Mutating an antibody Fv against a phage tail assembly protein

Target, a phage tail assembly protein from Aquibium sp. ELW1220 (possibly a single domain): MARTVTINLREPIEHDGMVIAEVTVRSPKVRDLRAIDVEAGKDATEFDKGIVMASLLTGIPVEAVEEMGASDFAAVSEAVAGFMQAGAAPSSGAA

Starting Fv, heavy and light variable domains: VH: QVQLQQSGAELAKPGASVNLSCKASGYDIIFILLHWVKQRPGQGLEWIGYIFALFGFRSYNQQFKDKATLTADKSSSTAYMQLSRLTYEDSSVYYCARMPSYDIEDGDDSNVWGTGTTVTVSS VL: DVLMTQIPLSLPVSLGDQASISCRSSQNFPYSNGNINLEWYLQKPGQSPKLLIYKISNLFSGVPDRFSGSGSGTDFTLKISRVEAEDLGVYYCFQSFLFPRTFGSGTKLEIK

Co-folded model of the target and the binder:
Amino acid sequence: MARTVTINLREPIEHDGMVIAEVTVRSPKVRDLRAIDVEAGKDATEFDKGIVMASLLTGIPVEAVEEMGASDFAAVSEAVAGFMQAGAAPSSGAA
Amino acid sequence: QVQLQQSGAELAKPGASVNLSCKASGYDIIFILLHWVKQRPGQGLEWIGYIFALFGFRSYNQQFKDKATLTADKSSSTAYMQLSRLTYEDSSVYYCARMPSYDIEDGDDSNVWGTGTTVTVSS
Amino acid sequence: DVLMTQIPLSLPVSLGDQASISCRSSQNFPYSNGNINLEWYLQKPGQSPKLLIYKISNLFSGVPDRFSGSGSGTDFTLKISRVEAEDLGVYYCFQSFLFPRTFGSGTKLEIK
């Protein structure tokens, strides 16, 4: 079963005449990581890639993600961090 | 099993900069939401900020926005905090930490603290 | 900023006493969904802080069941049912729901 987290936005956003008051973040898959490079472009910063990842995982267009309050975007980032920690074995980069 | 190894004590003069490191073992640092915390001698804990390198995201306490710079090096699995324009008030122990995350974390591995790096600013 | 005010600042006890430490936030957390990231840490002299309680009331692995956490809205409490010598030190609450993340002012649990 795919895991999700629903985040109630502290600052609801408007996009295409609709009010978005909550977002549901799904667990990332390998295809999402690949899609980030394609959608962000070769000159994208790490933050640009973060915006693209948030868009992919919430189903909200990049333009709407860019209108999120910083606190709400941080909550999305923390949800993704939780999925990565729970779902993946950590790299043993120090070994 | 999981450890955060912090760099050794720093002695610096006012106005200088120092670069503190925090190396993750058992994890790739880019998947860790890594917090930095200050504690002045005999005083409480102050949250400096965190870095989530996978998202390229950094969040700073406003008090530290012009003092601390958080970075990560993916190839060495090491995070860094640079402290700039040091004053005597920057003399503290600085911790890096993996702390529980918003809503996702179930886990026993959600609390890992480094042992701290002591920075002493002295003329 | 969210201010986390701890009461008392110092709590002198005898061993075996029940202890209660209060942490109050300056802002209500508007999403009462049971996932508020309110934590309690104990720092013993010369050591890094150690997690006791996460998400208000969940005991972290290896923490004795004499510790309990509770609260909602703006008011949170850590209780120790029977204080032991190993419980002495400084207790901090920590909120990670709002930015900046903030620690409480600290409560020193010490022997009378």
């Amino acid at each position: 079963m795919a895991r999700t987290v629903t985040i109630n936005l502290r600052e609801p956003i408007e996009h295409d005449g609709m009010v978005i008051a909550e977002v549901t973040v799904r667990s990332p898959k390998v295809r999402d990581l690949r899609a980030i490079d394609v959608e962000a472009g070769k000159d994208a910063t790490e933050f640009d890639k973060g915006i693209v990842m948030a868009s992919l995982l919430t189903g909200i267009p990049v333009e709407a993600v860019e209108e999120m309050g910083a606190s709400d975007f941080a909550a999305v980032s923390e949800a993704v961090a939780g999925f990565m920690q729970a779902g993946a074995a950590p790299s043993s980069g120090a070994a | 099993q999981v450890q955060l190894q912090q760099s050794g004590a720093e002695l610096a003069k006012p106005g200088a900069s120092v670069n503190l490191s925090c190396k993750a073992s058992g994890y790739d640092i880019i998947f860790i939401l890594l917090h930095w915390v200050k504690q002045r001698p005999g005083q409480g804990l102050e949250w400096i900020g965190y870095i989530f390198a996978l998202f390229g995201f950094r969040s700073y306490n406003q008090q530290f926005k012009d003092k601390a710079t958080l970075t990560a090096d993916k190839s060495s699995s090491t995070a860094y905090m640079q402290l700039s324009r040091l004053t005597y008030e920057d003399s503290s122990v600085y911790y890096c930490a993996r702390m529980p995350s918003y809503d996702i974390e179930d886990g026993d591995d959600s609390n890992v603290w480094g042992t701290g790096t002591t920075v002493t600013v002295s003329s | 900023d969210v201010l986390m005010t701890q009461i008392p600042l110092s709590l002198p006890v005898s061993l075996g006493d029940q202890a209660s430490i209060s942490c109050r936030s300056s802002q209500n957390f508007p999403y009462s969904n049971g996932n508020i990231n309110l934590e309690w840490y104990l720092q013993k002299p010369g050591q890094s802080p150690k997690l006791l309680i996460y998400k208000i009331s969940n005991l972290f692995s290896g923490v004795p069941d004499r510790f309990s956490g509770s609260g909602s809205g703006t008011d949170f409490t850590l209780k120790i049912s029977r204080v032991e010598a190993e419980d002495l030190g400084v207790y901090y609450c920590f909120q990670s729901f709002l930015f900046p993340r903030t620690f409480g002012s600290g409560t020193k649990l010490e022997i009378k």

The starting Fv lay across the target helix spanning Phe73 to Gln85, also reaching the helix around Gly50 and the N-terminal strand. Residues are numbered sequentially along each chain, without an antibody numbering scheme. All structures and changes in binding were computed, and none was measured. Each mutant was built on the best design so far, the incumbent, and compared with it.

The first mutant combined heavy-chain D28N with light-chain L98Y. Asp28 had no stable target contact, and Leu98 grazed target Arg10. Swapped into the incumbent, the pair impaired predicted binding. No reliable bound arrangement emerged, and neither mutation could be singled out as the cause.

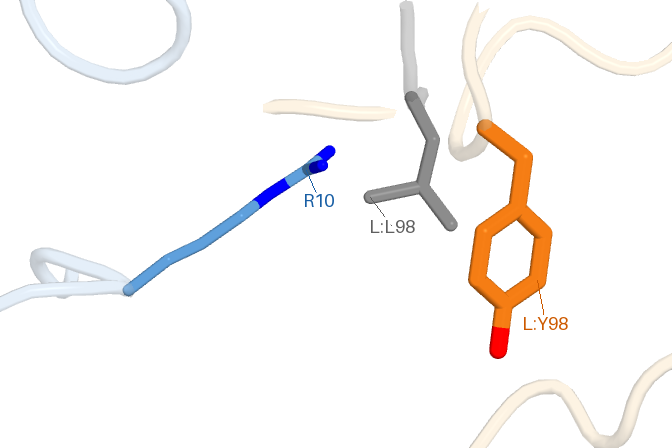
Light-chain L98Y beside target Arg10, with the old side chain gray, the new one orange and target residues blue. Only one of the repeated predictions is pictured each time, with dashes for its possible hydrogen bonds; the text counts only contacts that most of the models share.

Heavy-chain F55V was also tried with light-chain L98Y. Phe55, in CDR-H2, rested against target Gly50 and Met53, while Leu98 brushed Arg10. Set against the incumbent, the mutant was predicted to be inferior. Its placement was uncertain. Valine may have been too short to replace the ring, but Tyr98 was common to both mutants so far and could equally have been responsible.

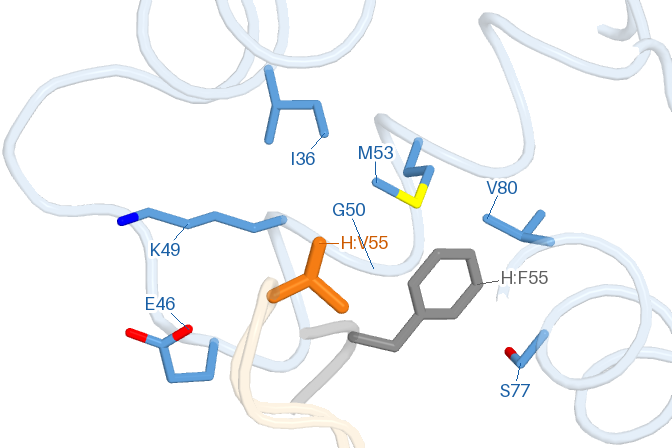
Heavy-chain F55V near target Ile36, Gly50, Met53 and Val80.

Heavy-chain L54R replaced a leucine in light contact with target Glu46 and Met84. Following the mutation, predicted binding was reduced. The complex could not be modelled with confidence. Although acidic residues lay nearby, so did target Leu33, Ile36 and Met84, and a charge probably sat poorly among those hydrophobic side chains.

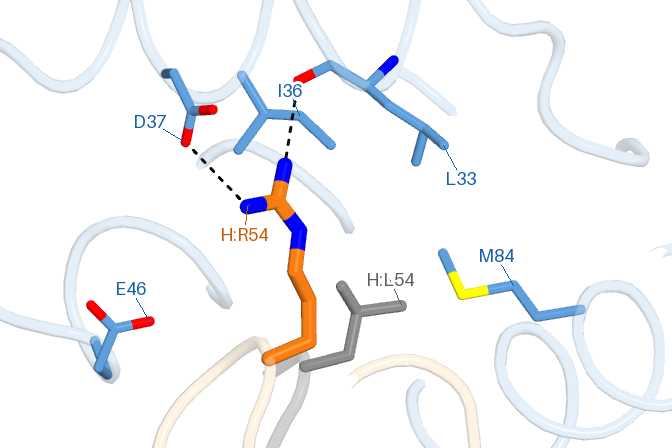
Heavy-chain L54R among target Leu33, Ile36, Asp37, Glu46 and Met84.

Heavy-chain F52N removed a ring that lay against target Ala81. On its own, it weakened predicted binding. Again there was no dependable model of the complex. Alanine leaves a flat, nonpolar spot on a helix, which a small polar amide would probably cover less well than phenylalanine.

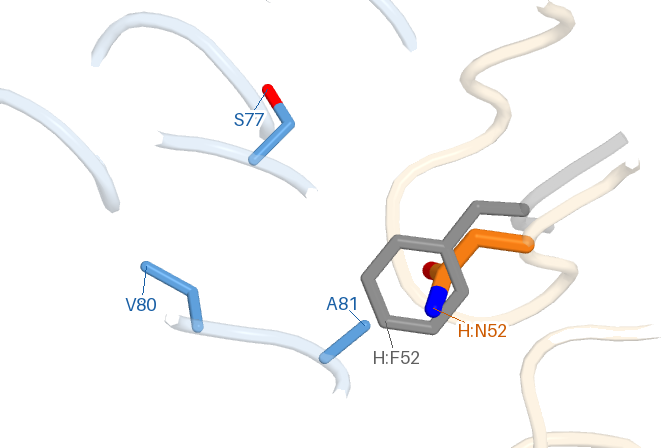
Heavy-chain F52N facing target Ser77, Val80 and Ala81.

Heavy-chain L54F was paired with light-chain L98E. Both leucines made only glancing contacts, the former with target Glu46 and Met84, the latter with Arg10. In the comparison, predicted binding proved superior, and this mutant became the incumbent. Phe54 packed against target Leu33 and Met53, while Glu98 formed a salt bridge with target Arg10, which also gained a hydrogen bond to the backbone of light-chain Phe97. Each mutation seemed to suit its surroundings, a ring on a hydrophobic patch and an acid beside a base, but their contributions were not separated.

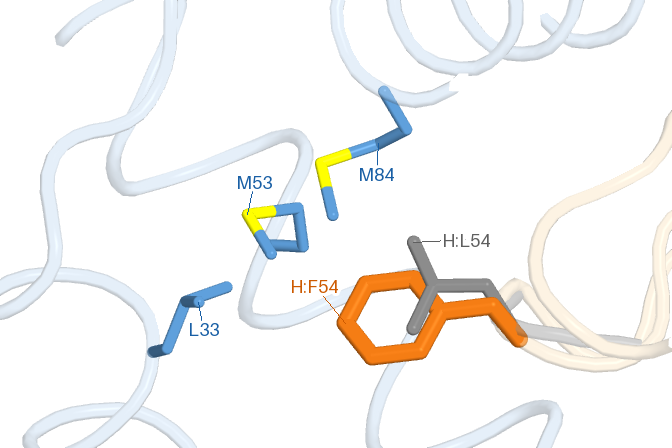
Heavy-chain L54F with target Leu33, Met53 and Met84.

Heavy-chain G26F altered a glycine whose backbone hydrogen-bonded to that of target Ser91. After the mutation, predicted binding was essentially unaltered. The bond disappeared, the ring only skimmed target Pro90, and contacts shifted elsewhere. This loop near the target's C-terminus apparently offered a large side chain little to grip.

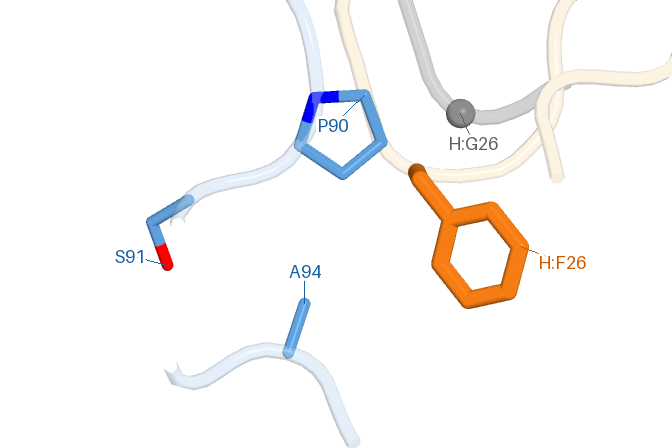
Heavy-chain G26F near target Pro90, Ser91 and Ala94.

Heavy-chain S101M came with light-chain R101D. The serine hydrogen-bonded to target Gln85, and the arginine formed a salt bridge with target Glu78. Introduced together, they impaired predicted binding. No trustworthy complex was obtained. The charge reversal was the likelier cause, since it would place an acid opposite an acid, though it was never tested alone.

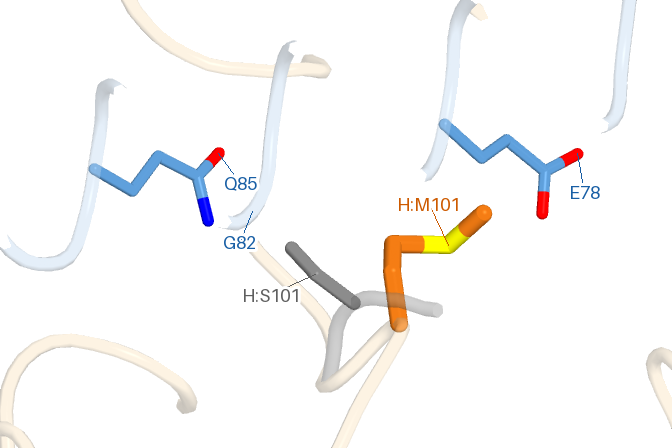
Heavy-chain S101M, overlaid on the incumbent's pose, with target Glu78, Gly82 and Gln85.

Heavy-chain F57I and R98S were made together. Phe57 packed against target Phe73 and Ala74, and Arg98 lay along target Gln85 and bonded to its backbone. The mutant was indistinguishable from the incumbent in predicted binding. Ile57 just reached target Ser77, while Ser98 and heavy-chain Ser110 both hydrogen-bonded to Gln85. Those bonds may have offset the lost packing.

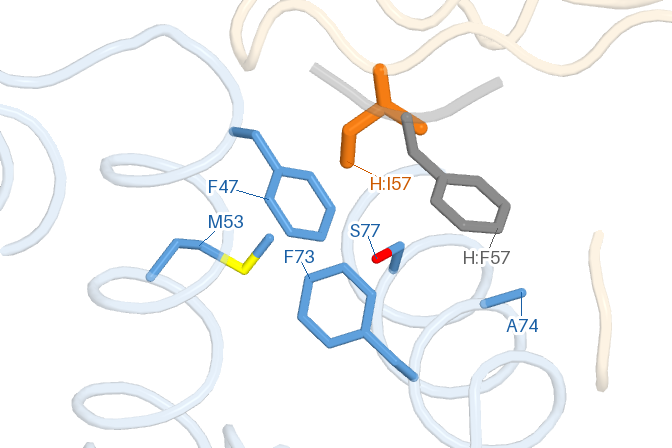
Heavy-chain F57I near target Phe73, Ala74 and Ser77.

Heavy-chain F55I was combined with heavy-chain I104L. Phe55 now touched target Gly50, Met53, Ala54, Phe73, Ser77 and Val80, whereas Ile104 had no persistent contact. Following the two mutations, predicted binding stayed about the same. Ile55 kept only Gly50 and Met53, and Leu104 met target Gly82. Both positions remained hydrophobic, and a gain at one may have balanced a loss at the other.

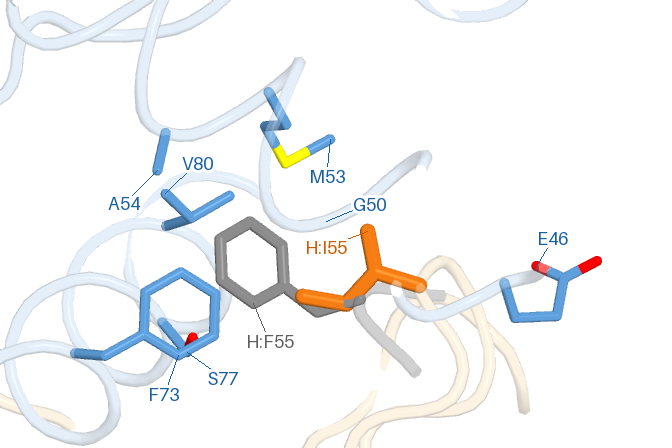
Heavy-chain F55I with target Gly50, Met53, Phe73 and Val80.

Heavy-chain G26N returned to the glycine bonded to the backbone of target Ser91. Placed in the incumbent, it did not appreciably alter predicted binding. Asn26 held no lasting contact. Two different replacements had now shed the bond without a clear penalty, suggesting that it contributed little.

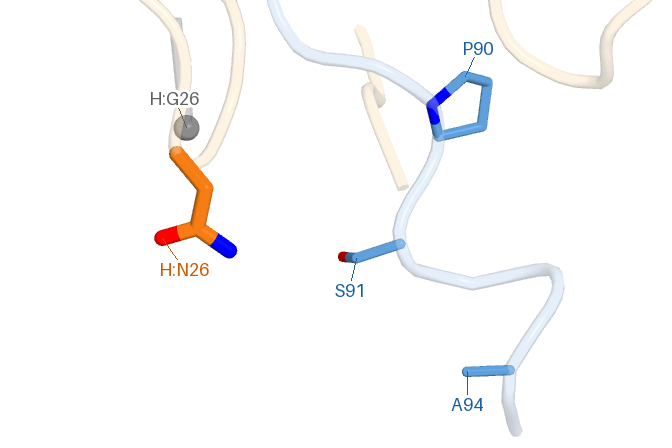
Heavy-chain G26N near target Pro90, Ser91 and Ala94.

Heavy-chain F31N and R98K changed a ring resting on target Met84 and the arginine that held target Gln85. Beside the incumbent, the mutant's predicted binding was comparable. Asn31 still touched Met84, and Lys98 still lay along Gln85, though without the backbone bond. Heavy-chain Phe54 added contacts with target Val80 and Met84, perhaps making up for the missing ring.

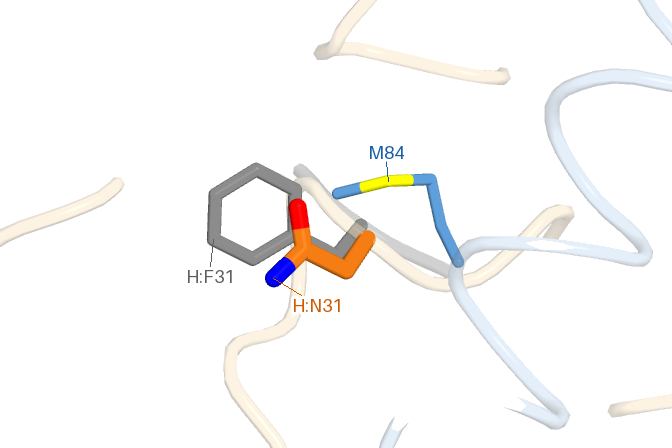
Heavy-chain F31N beside target Met84.

Heavy-chain S101G and D106S trimmed two CDR-H3 side chains. Ser101 hydrogen-bonded to target Gln85, and Asp106 brushed target Ala86. With both in place, predicted binding was little changed. Neither new residue kept a regular contact, so the original side chains had probably supplied little.

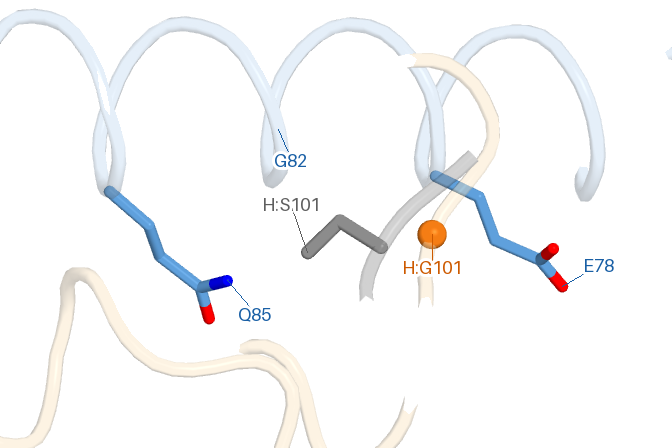
Heavy-chain S101G with target Glu78, Gly82 and Gln85.

Heavy-chain E105D was paired with light-chain N33H. Glu105 had no stable contact, and Asn33 grazed target Asn8. Swapped in, the pair boosted predicted binding and was carried forward into a new incumbent. Asp105 hydrogen-bonded to target Gln85 and packed against it and Ala86, while His33 still only grazed Asn8. Heavy-chain Ile32 and the backbone of heavy-chain Met99 also engaged Gln85. The shorter acid may have drawn CDR-H3 around that glutamine, although a contribution from the histidine could not be excluded.

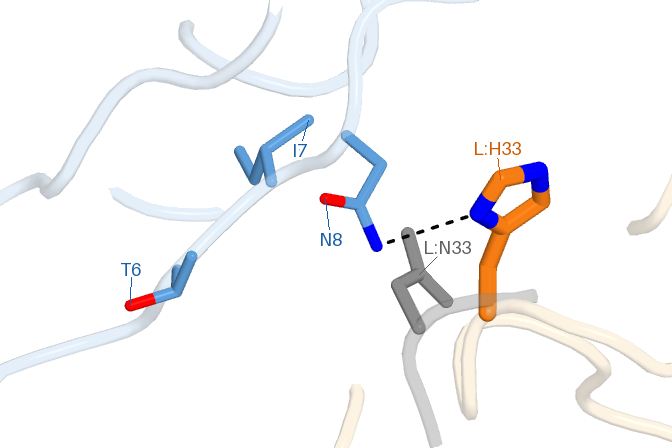
Light-chain N33H beside target Thr6, Ile7 and Asn8.

Heavy-chain I32T and I104Q made two isoleucines polar. Ile32 packed against target Gln85. Ile104 by now sat against target Val5, Ala79, Gly82 and Phe83, with its backbone bonded to Arg3. Against the incumbent, predicted binding was far inferior. Thr32 kept its contact, but Gln104 had no steady partner, and the bonds from heavy-chain Met99 and Asp105 to Gln85 vanished. Glutamine was probably a poor match for the hydrophobic patch between strand and helix, loosening the rest of the loop.

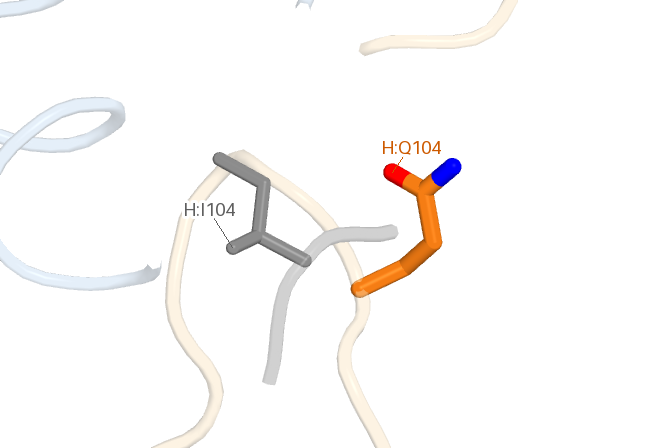
Heavy-chain I104Q, with the old binder overlaid on the new pose and no target residue near enough to draw.

Heavy-chain I32L and I104D addressed the same isoleucines, one on target Gln85 and the other on the patch around Val5 and Phe83. Following these mutations, predicted binding was reduced. Leu32 stayed on Gln85, Asp104 lost hold of the target, and the Fv shifted, breaking the salt bridge between heavy-chain Lys74 and target Glu46. Burying a charge in that patch would be costly. Both mutants thus pointed to position 104, though neither isolated it.

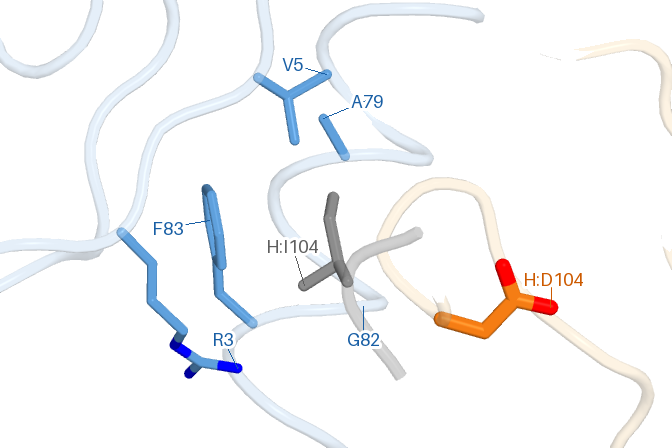
Heavy-chain I104D with target Arg3, Val5, Ala79, Gly82 and Phe83.

Heavy-chain S101F replaced a serine that, in this incumbent, hydrogen-bonded to the backbone of target Glu78. This single mutation greatly boosted predicted binding and was kept. Phe101 packed against target Val5, Glu78, Ala79 and Gly82. The small alanine and glycine likely left a hollow that a ring could fill and serine could not. Heavy-chain Phe55 and Phe57 also gained contacts with target Phe47, while heavy-chain Tyr50 lost its hydrogen bond to Glu78.

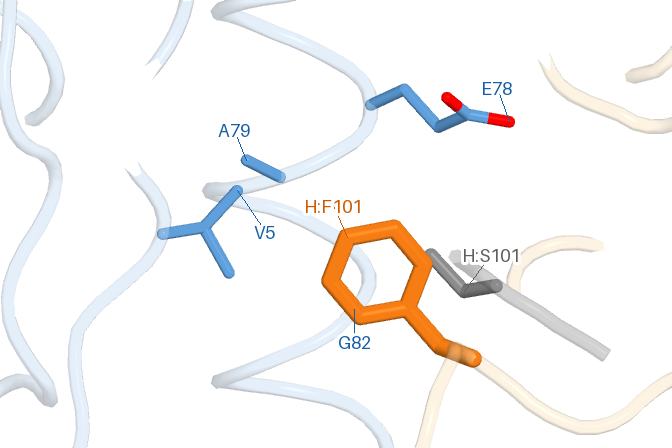
Heavy-chain S101F with target Val5, Glu78, Ala79 and Gly82.

Heavy-chain F55I and I104L were retried in the new incumbent. Here Phe55 contacted target Ile36, Lys49, Gly50, Met53, Val80 and Met84, and bonded to Phe47 through its backbone. Ile104 packed against target Val5 and Phe83, with a backbone bond to Arg3. Compared with the incumbent, the mutant was predicted to bind far more weakly. Leu104 kept the packing without the bond, but Ile55 retained only Gly50, and heavy-chain Phe57 lost target Phe47, Gly50 and Phe73. A pair that had been neutral earlier was now costly, probably because the aromatic residues of CDR-H2 had come to depend on a closer fit.

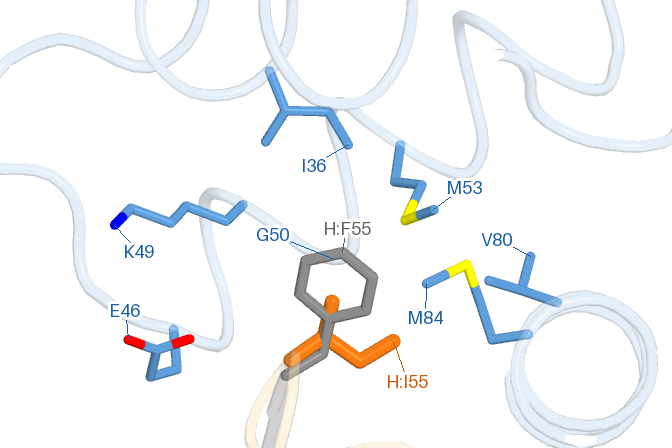
Heavy-chain F55I among target Ile36, Lys49, Gly50, Met53, Val80 and Met84.

The best design overall carried heavy-chain L54F, S101F and E105D with light-chain N33H and L98E. It was predicted to bind far better than the starting Fv, with a confidently modelled interface.

Best design: VH: QVQLQQSGAELAKPGASVNLSCKASGYDIIFILLHWVKQRPGQGLEWIGYIFAFFGFRSYNQQFKDKATLTADKSSSTAYMQLSRLTYEDSSVYYCARMPFYDIDDGDDSNVWGTGTTVTVSS VL: DVLMTQIPLSLPVSLGDQASISCRSSQNFPYSHGNINLEWYLQKPGQSPKLLIYKISNLFSGVPDRFSGSGSGTDFTLKISRVEAEDLGVYYCFQSFEFPRTFGSGTKLEIK

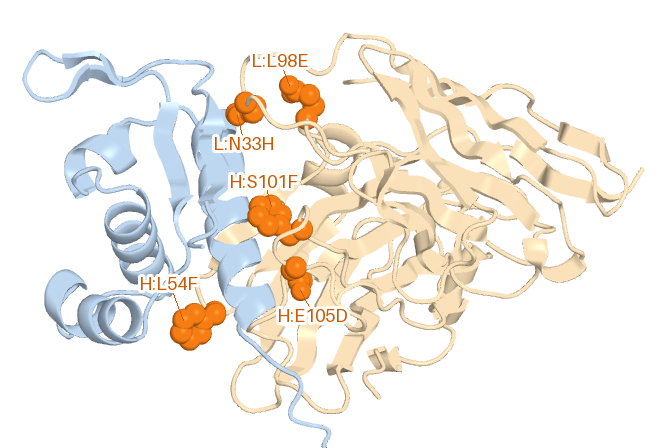
The whole final complex, with the target pale blue, the binder pale orange and side chains that differ from the start as orange spheres.

The predictions favored hydrophobic cover on two parts of this target. Heavy-chain Phe52, Phe54, Phe55 and Phe57 spread over the surface around target Gly50, Met53, Val80, Ala81 and Met84, with the strongest case for aromatic rings at 52 and 55. Between target Val5 and the helix bearing Ala79, Gly82 and Phe83, the models favored phenylalanine at heavy-chain 101, the clearest gain from one mutation, and an aliphatic residue such as isoleucine at 104.

Around those patches, the favored design matched polar groups to specific partners: light-chain Glu98 to target Arg10, light-chain Arg101 to target Glu78, heavy-chain Lys74 to target Glu46, and heavy-chain Asp105 to target Gln85. Heavy-chain 26, 31, 98 and 106 appeared tolerant where tested. The predictions argued against polar or charged replacements at heavy-chain 52, 54 and 104 and, less directly, against tyrosine at light-chain 98 or an acid facing target Glu78. They also discouraged shrinking heavy-chain Phe55 once Phe101 was present, so tolerance seen in one design needed checking again in the next.